# A minibinder against an archaeal nucleic acid-binding protein

The binder covered a mostly helical surface of its target, an archaeal nucleic acid-binding protein, where hydrophobic patches lay beside a cluster of arginines. The starting design had 90 residues and three helices. Its acidic first helix faced the arginines, while the second and third lay across largely nonpolar side chains.

Target sequence: MSNSGPLIHLAKVGLLHLLKNYNVVIPHEVKYEVVDVGKERGYADAFLVERAIEDGWIRVINVSVDKKFADIAKLAGLHEAETTVVYYAYQNKVTALLDDDPARVFARALGVKVRGSLGLLIEGLKNGLITYSEALKGLDNFADIMYLSSTIYKLVLKEIEKWKH

Starting binder sequence: QDDDDDDDELDDIIDDEDEDAELEYLAQMFYILKKKFRQIEKRLEKVEEDDDGNDEEEEEIEEIIEFYEEILDKFKKNEKKVKKRRAQRQ

Predicted starting complex, target first:
């Protein structure tokens, strides 16, 4: 289940199609934030995500979050959309797509598998969905739209270089 | 833990860059869970004192206790993983 961060970041760098192979679901709260609010603000990435939903490879679902889980998640600093994403991933034993540190740490603490935009880039390279050159460009484009420490940039670059041919 | 350290490299490597922050976060989570356990124990004591055989409320409280024990076990397992990785990176 994906939160807003990976959708926005992948769409902005032209790599949203990396999600086609993952049966991506999003809660209504994430769809509202990315598509409805984003379109209202004129963000081009909102229209790309809306098209993915219309084409059927990103599915919007409703999730009822168990109150005892929501209580813990709220105290742990998660807001409603993050709580829903992590809850669904925990209950269904599926990967949570998260870029934000508080939600990633909470999900990992629960033993939930986490992937972010950078991990999806590397998986796309590994699976032949993008080329070595496209992965390098994707990393540089991510560095323009999100904070990337030099340490994280170098780690991702080192990973990309394993696929140089 | 029985994890193959070679399988989930990039997102784990990224998240492991700030091990001190992750351990501090886990300490906050342990505090939160201990607080919730105390609240639940107080509810269970009240239900048991009423002596009316309200099995439905007692079953609800037992489900909450089992859930919080499950979450605590997950956090303890993750704490062990983080501490193991930190020790290996010396």
């Amino acid at each position: 289940m994906s939160n807003s961060g990976p959708l926005i970041h992948l769409a902005k760098v032209g790599l949203l199609h990396l999600l086609k192979n993952y049966n991506v679901v999003i809660p209504h709260e994430v769809k509202y934030e990315v598509v409805d609010v984003g379109k209202e603000r004129g963000y081009a990435d909102a229209f790309l995500v809306e098209r993915a939903i219309e084409d059927g490879w990103i599915r919007v679902i409703n999730v009822s979050v168990d109150k005892k889980f929501a209580d813990i998640a709220k105290l742990a600093g998660l807001h409603e959309a993050e709580t829903t994403v992590v809850y669904y991933a925990y209950q269904n034993k599926v990967t949570a797509l998260l870029d934000d540190d508080p939600a990633r740490v909470f999900a990992r603490a629960l033993g939930v598998k986490v992937r972010g935009s950078l991990g999806l880039l590397i998986e796309g390279l590994k699976n032949g969905l993008i080329t070595y050159s496209e992965a390098l460009k994707g990393l540089d484009n991510f560095a323009d739209i999100m904070y990337l420490s030099s340490t994280i940039y170098k780690l991702v670059l080192k990973e990309i270089e394993k696929w140089k041919h | 833990q029985d994890d193959d350290d070679d399988d989930d490299e990039l997102d784990d490597i990224i998240d492991d860059e700030d091990e001190d922050a992750e351990l501090e976060y886990l300490a906050q989570m342990f505090y939160i869970l201990k607080k919730k356990f105390r609240q639940i124990e107080k509810r269970l004591e009240k239900v048991e004192e009423d002596d009316d055989g309200n099995d439905e409320e007692e079953e609800e409280i037992e489900e909450i206790i089992e859930f919080y024990e499950e979450i605590l076990d997950k956090f303890k397992k993750n704490e062990k993983k983080v501490k193991k990785r930190r020790a290996q990176r010396q």

All structures and binding outcomes here were predictions, with no experimental measurements behind them. Each trial edited the incumbent, meaning the best design up to that point.

## Trial 1: D15Y+L33G

In the binder's first helix, Asp15 formed salt bridges with target Arg104 and Arg108, while Leu33 in its second helix rested on target Ile72. This pair of edits was predicted to underperform the starting design by a wide margin.

The variant could not be placed reliably on the target. Tyrosine removed a complementary charge, and glycine removed a hydrophobic side chain while probably loosening the helix. Either could have been responsible.

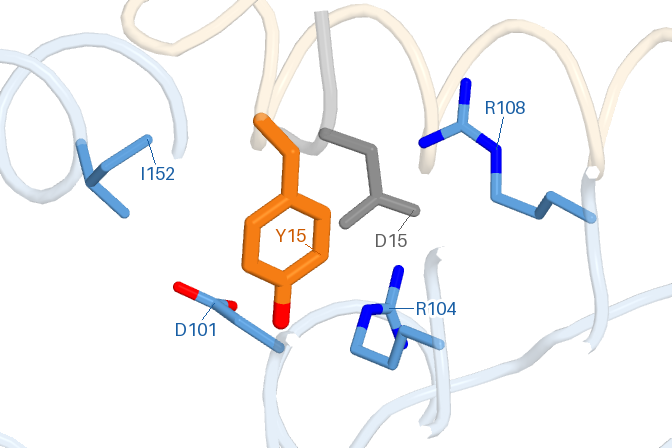
D15Y is shown near target Arg104 and Arg108, with the old side chain in gray, the new one in orange and target residues in blue. In every panel, a dashed line is a polar contact in that particular model; only those that persist from model to model count as bonds in the text.

## Trial 2: E22Q+I71Y

Binder Glu22, in the second helix, paired with target Arg108, and binder Ile71, in the third, lay against target Tyr90 and Leu110. Introducing E22Q+I71Y sharply decreased predicted affinity.

No dependable bound arrangement emerged. Glutamine kept the shape of glutamate without its charge, and tyrosine may have been too bulky for the space that isoleucine filled.

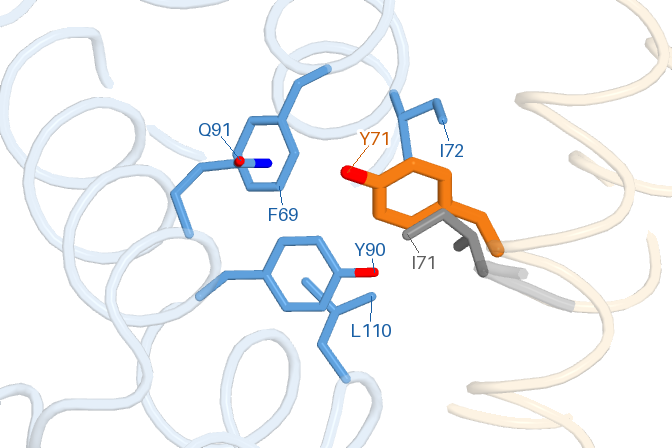
I71Y is shown among target Phe69, Ile72, Tyr90 and Leu110.

## Trial 3: E70S+I71A

The binder's Glu70 donated no bulk to the main patch in particular but hydrogen-bonded to target Tyr90, which its neighbor Ile71 also touched. The modelled interaction of this variant lost much of the incumbent's strength.

Its position on the target was uncertain. Both edits shortened side chains, so serine plausibly fell short of the tyrosine while alanine left a gap in the packing.

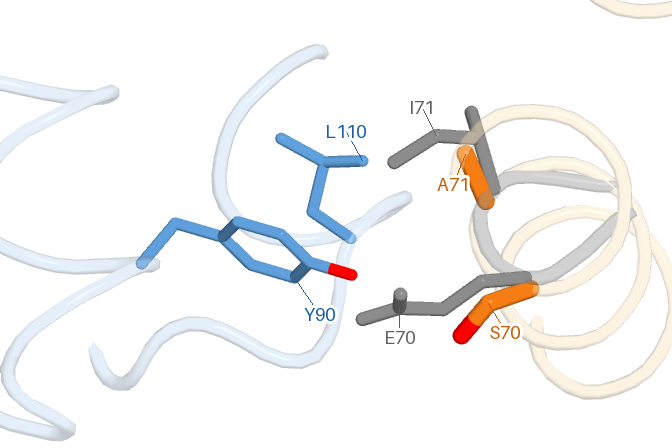
E70S+I71A is shown by target Tyr90 and Leu110, with the variant laid onto the earlier design's pose.

## Trial 4: D15E+K36I

Binder Asp15 bridged target Arg104 and Arg108, whereas binder Lys36, in the second helix, only grazed target Leu75. With D15E+K36I in place, binding was predicted to be far weaker than for the incumbent.

New contacts could not be assigned. Glutamate preserved the charge, so the cost may have come from its extra length, or from replacing a flexible lysine with a branched hydrophobic residue at the interface edge.

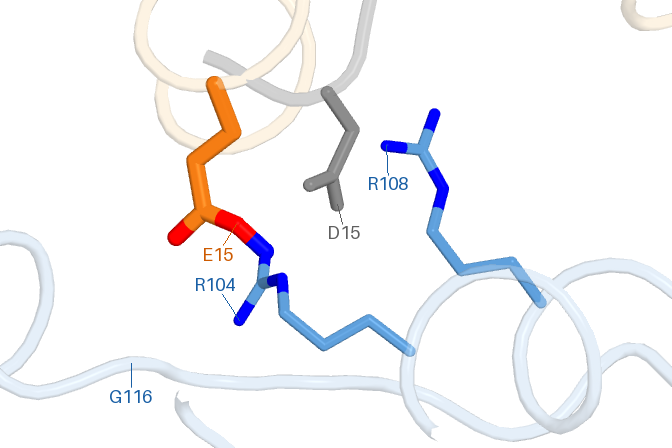
D15E is shown with target Arg104, Arg108 and Gly116.

## Trial 5: E70R+N78R

On the binder's third helix, Glu70 hydrogen-bonded to target Tyr90 and Asn78 sat against target Ala109. The double substitution fell far below the incumbent in predicted binding.

It gave no trustworthy complex. An arginine at binder position 78 may have been repelled by nearby target Arg108, and the charge reversal at 70 removed a hydrogen-bond acceptor.

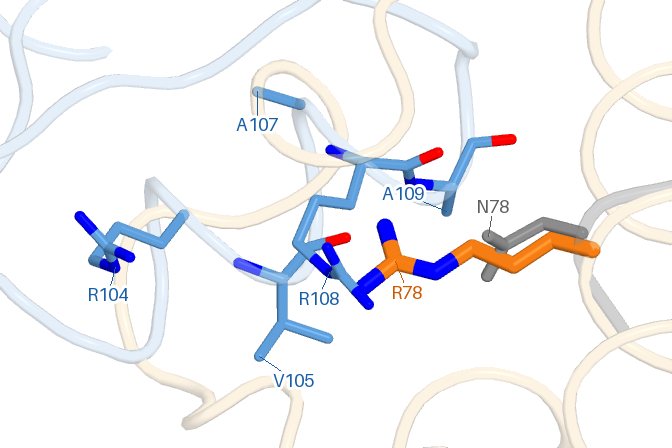
N78R is shown near target Arg108 and Ala109, with the variant laid onto the earlier design's pose.

## Trial 6: L10E+Y68S

Leu10, in the binder's first helix, nestled against target Leu118, Ile122 and Val156, and Tyr68, in its third, touched target Ile72. Introducing these edits greatly lowered computed affinity.

The binding geometry was unresolved. Both edits put polar groups where the binder had met hydrophobic surface, a likely penalty that could not be divided between them.

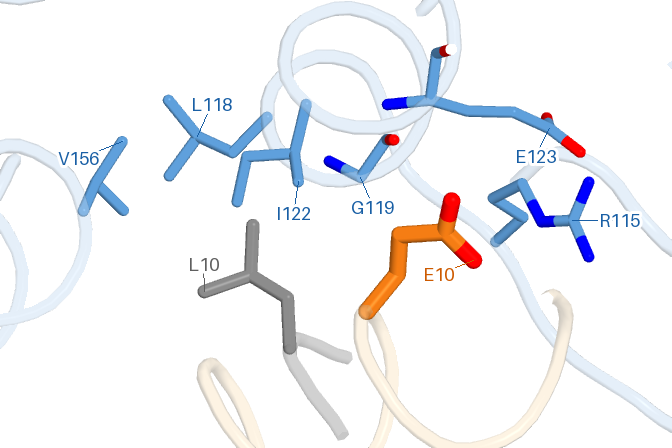
L10E is shown by target Leu118, Ile122 and Val156.

## Trial 7: D11E+F67L

Binder Asp11 formed a salt bridge with target Arg104, touched Arg115 and hydrogen-bonded to the Gly116 backbone. Binder Phe67 spanned target Lys68, Phe69 and Ile72. The variant's interaction was predicted to lose considerable strength against the incumbent, still the starting design.

No reliable placement was found. Although both edits were conservative, a longer acid may have fitted the polar site poorly, and leucine could have covered less surface than the aromatic ring.

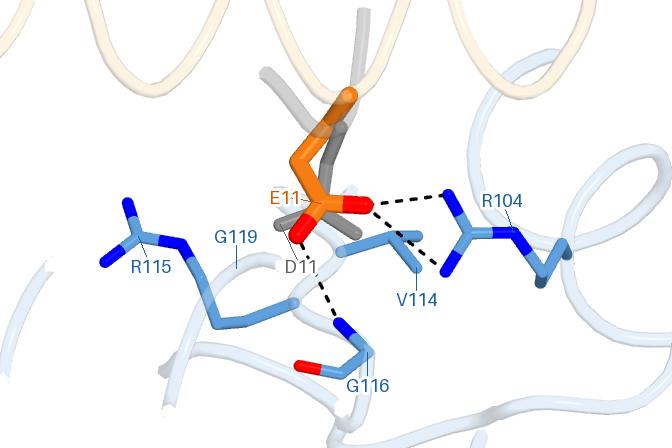
D11E is shown with target Arg104, Arg115 and Gly116.

## Trial 8: D16G+Y68F

Asp16, in the loop after the binder's first helix, paired with target Arg108, and binder Tyr68 leaned on target Ile72. With D16G+Y68F in place, predicted binding was far stronger, and both edits were carried forward.

Binder Phe68 kept the contact with target Ile72, Gly16 made no lasting contact, and the binder shifted. Its Asp11 gained a salt bridge to target Arg115, its Ile14 reached target Ile122, and its Glu22 met target Val105. Meanwhile, binder Asp8 lost its salt bridge to target Lys113, and binder Leu10 left target Leu118 and Val156. Glycine may have let the first helix resettle, and dropping the tyrosine hydroxyl may have suited a nonpolar site. Neither edit was tested alone.

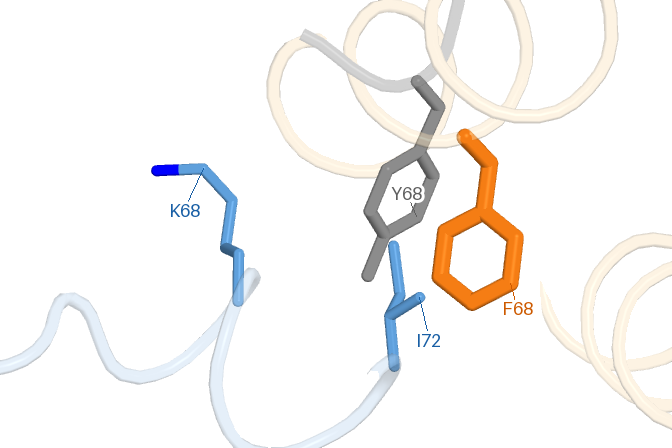
Y68F is shown beside target Lys68 and Ile72.

## Trial 9: Q1H+K36L

The binder's terminal Gln1 had no persistent partner, while its Lys36 now rested on target Leu75. This pair was predicted to underperform the new incumbent heavily.

The variant had no well-defined position on the target. As in trial 4, a hydrophobic replacement for binder Lys36 accompanied a large loss. That suggested a preference for lysine there, although its contact with a leucine did not explain why.

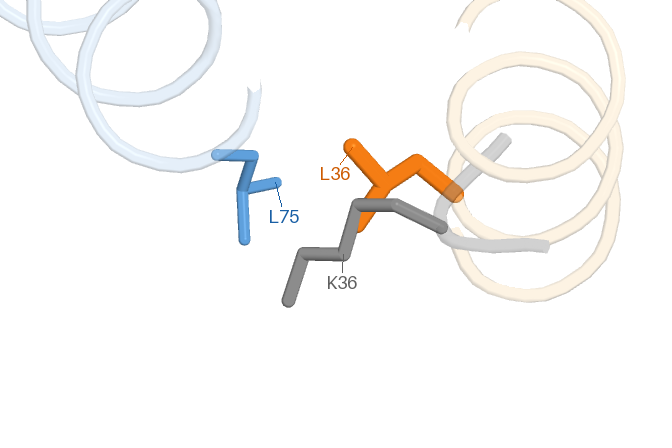
K36L is shown next to target Leu75.

## Trial 10: I14L+F75H

Binder Ile14 contacted target Leu118, Ile122 and Val156, and binder Phe75 lay against target Phe106, Ala109 and Leu110. Introducing I14L+F75H caused a large drop in expected affinity.

The complex was too uncertain to yield contacts. Placing polar histidine against a nonpolar patch seemed the likelier cause, though leucine's different branching could have contributed.

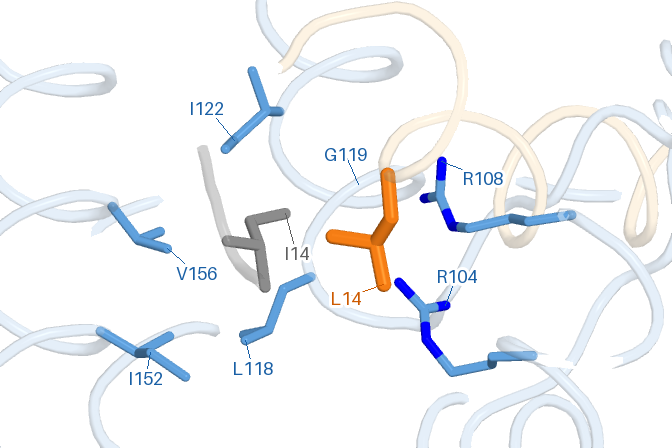
I14L is shown near target Leu118, Ile122 and Val156, with the variant laid onto the earlier design's pose.

## Trial 11: E17M+N78Q

Binder Glu17, in the loop, touched target Thr151, and binder Asn78 touched target Ala109. The modelled interaction gained strength over the incumbent, and both edits were kept.

Binder Met17 lay against target Asp101 and Val105, while binder Gln78 reached target Arg108 as well as Ala109. Contacts from binder Lys74 to target Tyr90 and from binder Phe75 to target Leu110 were lost. Methionine could plausibly cover the valine without being repelled by the aspartate, and glutamine added reach without charge. Their separate shares remained unknown.

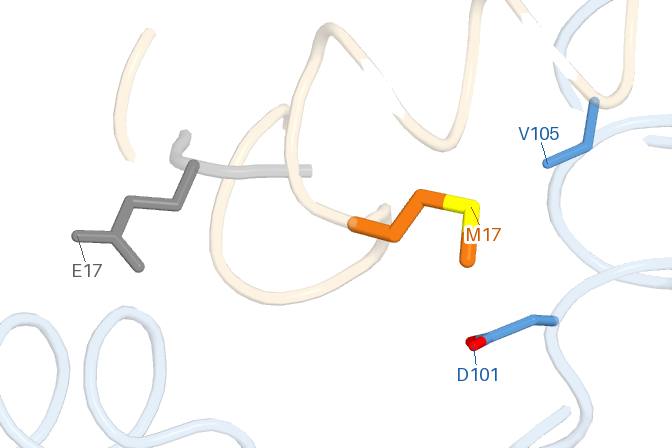
E17M is shown with target Asp101 and Val105, with the old binder laid onto the new pose.

## Trial 12: I14R+L33I

Binder Ile14 now sat on target Gly119 and Ile122, and binder Leu33 on target Ile72 and Leu75. With these edits in place, predicted binding was about the same, and the incumbent stayed.

Binder Arg14 still touched target Ile122 but approached the like charge of Lys126. Binder Ile33 retained only target Ile72. Arginine's aliphatic stem and isoleucine's hydrocarbon side chain probably preserved enough of the packing.

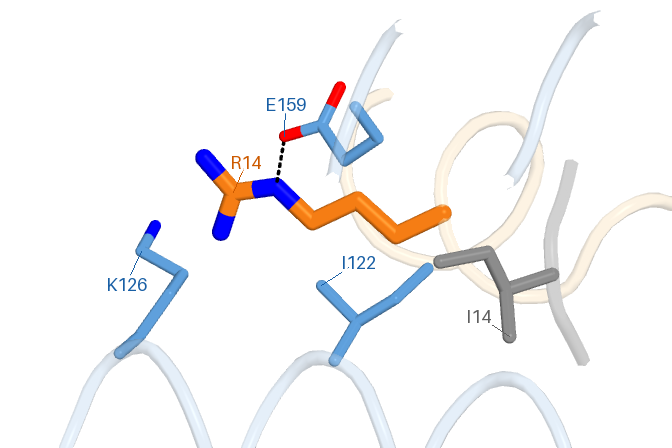
I14R is shown near target Ile122, Lys126 and Glu159, with the old binder laid onto the new pose.

## Trial 13: M29Q+I32R

In the binder's second helix, Met29 contacted target Ala76, Pro102, Val105 and Phe106, and Ile32 contacted target Leu75. The pair roughly matched the incumbent in computed binding and was not adopted.

Binder Gln29 hydrogen-bonded to the backbones of target Ala76 and Pro102 and still touched Ala76 and Phe106. Binder Arg32 stayed on target Leu75. The new hydrogen bonds may have offset the reduced hydrophobic contact.

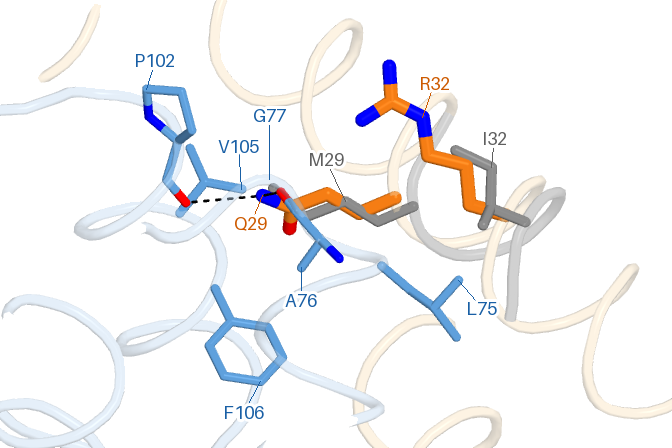
M29Q+I32R is shown with target Leu75, Ala76, Pro102 and Phe106.

## Trial 14: A21T+I32R

Ala21, in the binder's second helix, had no stable target contact, while its Ile32 lay on target Leu75. Introducing A21T+I32R left predicted affinity essentially unchanged, so the incumbent remained.

Binder Thr21 also found no partner, and Arg32 again met target Leu75. Together with trial 13, this suggested that arginine's stem could stand in for isoleucine here.

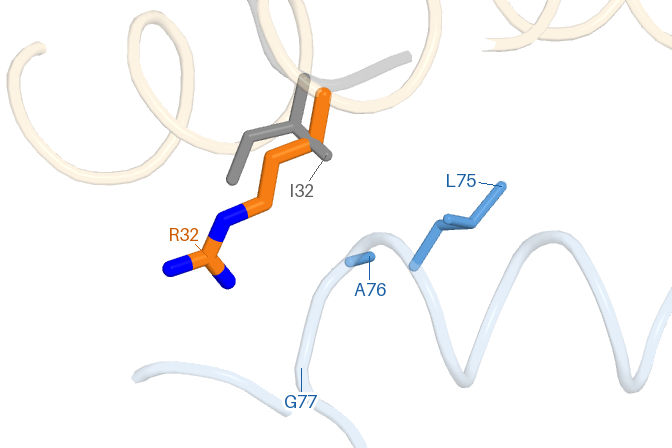
I32R is shown beside target Leu75, Ala76 and Gly77.

## Trial 15: I71H+Q78H

Binder Ile71 rested against target Ile72 and Leu110, and binder Gln78 against target Arg108 and Ala109. The variant's predicted interaction was much weaker than the incumbent's.

Both histidines kept those partners. Elsewhere, binder Met29 lost target Pro102 and Val105, and binder Lys74 traded target Leu110 for a hydrogen bond to Tyr90. Binder Ile14 and Phe75 gained target Glu159 and Leu110, respectively. These mixed changes did not clearly explain the loss, but burying a polar ring at position 71 may have been costly.

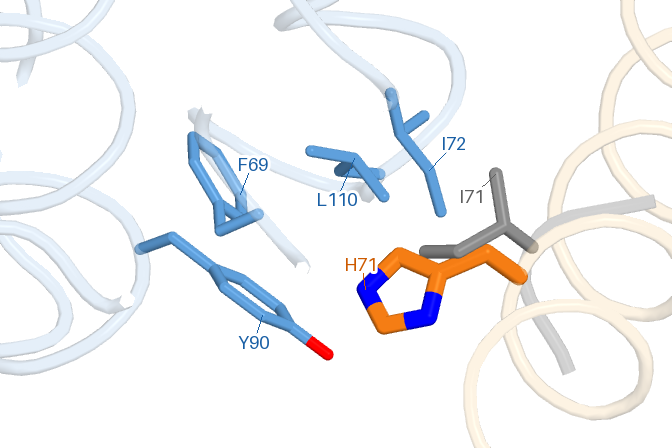
I71H is shown among target Phe69, Ile72, Tyr90 and Leu110.

## The final design

The best design came from trial 11 and carried D16G+E17M+Y68F+N78Q. Its predicted binding was far stronger than that of the starting design.

Final binder sequence: QDDDDDDDELDDIIDGMDEDAELEYLAQMFYILKKKFRQIEKRLEKVEEDDDGNDEEEEEIEEIIEFFEEILDKFKKQEKKVKKRRAQRQ

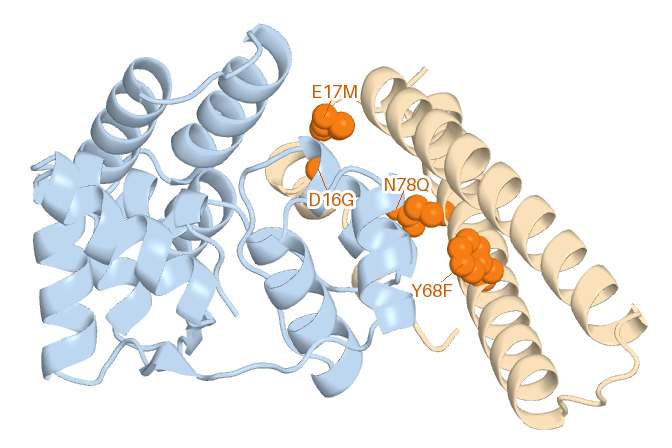
The final complex is shown with the target in pale blue, the binder in pale orange and the side chains that differ from the start as orange spheres.

## What this target wanted from a binder

The predictions favored hydrophobic binder residues at 33, 67, 68, 71 and 75, covering the target surface around Ile72, Leu75, Phe106 and Leu110. Alongside them, the best design held acids at 11 and 15 for target Arg115, and at 12 and 22 for target Arg108, while binder Glu70 hydrogen-bonded to target Tyr90. Gains came with binder Gly16 plus Phe68, then Met17 plus Gln78. Binder positions 14 and 32 tolerated arginine, 29 glutamine and 33 isoleucine.

Because all edits came in pairs, warnings about single binder positions remained inferences. The predictions disfavored variants with tyrosine, alanine or histidine at 71, hydrophobic replacements for Lys36, or arginine or histidine at 78. They also went against small or polar replacements at 10, 33, 68 and 75, leucine at 67, and changes to the acids at 11, 15, 22 and 70, even where aspartate merely became glutamate.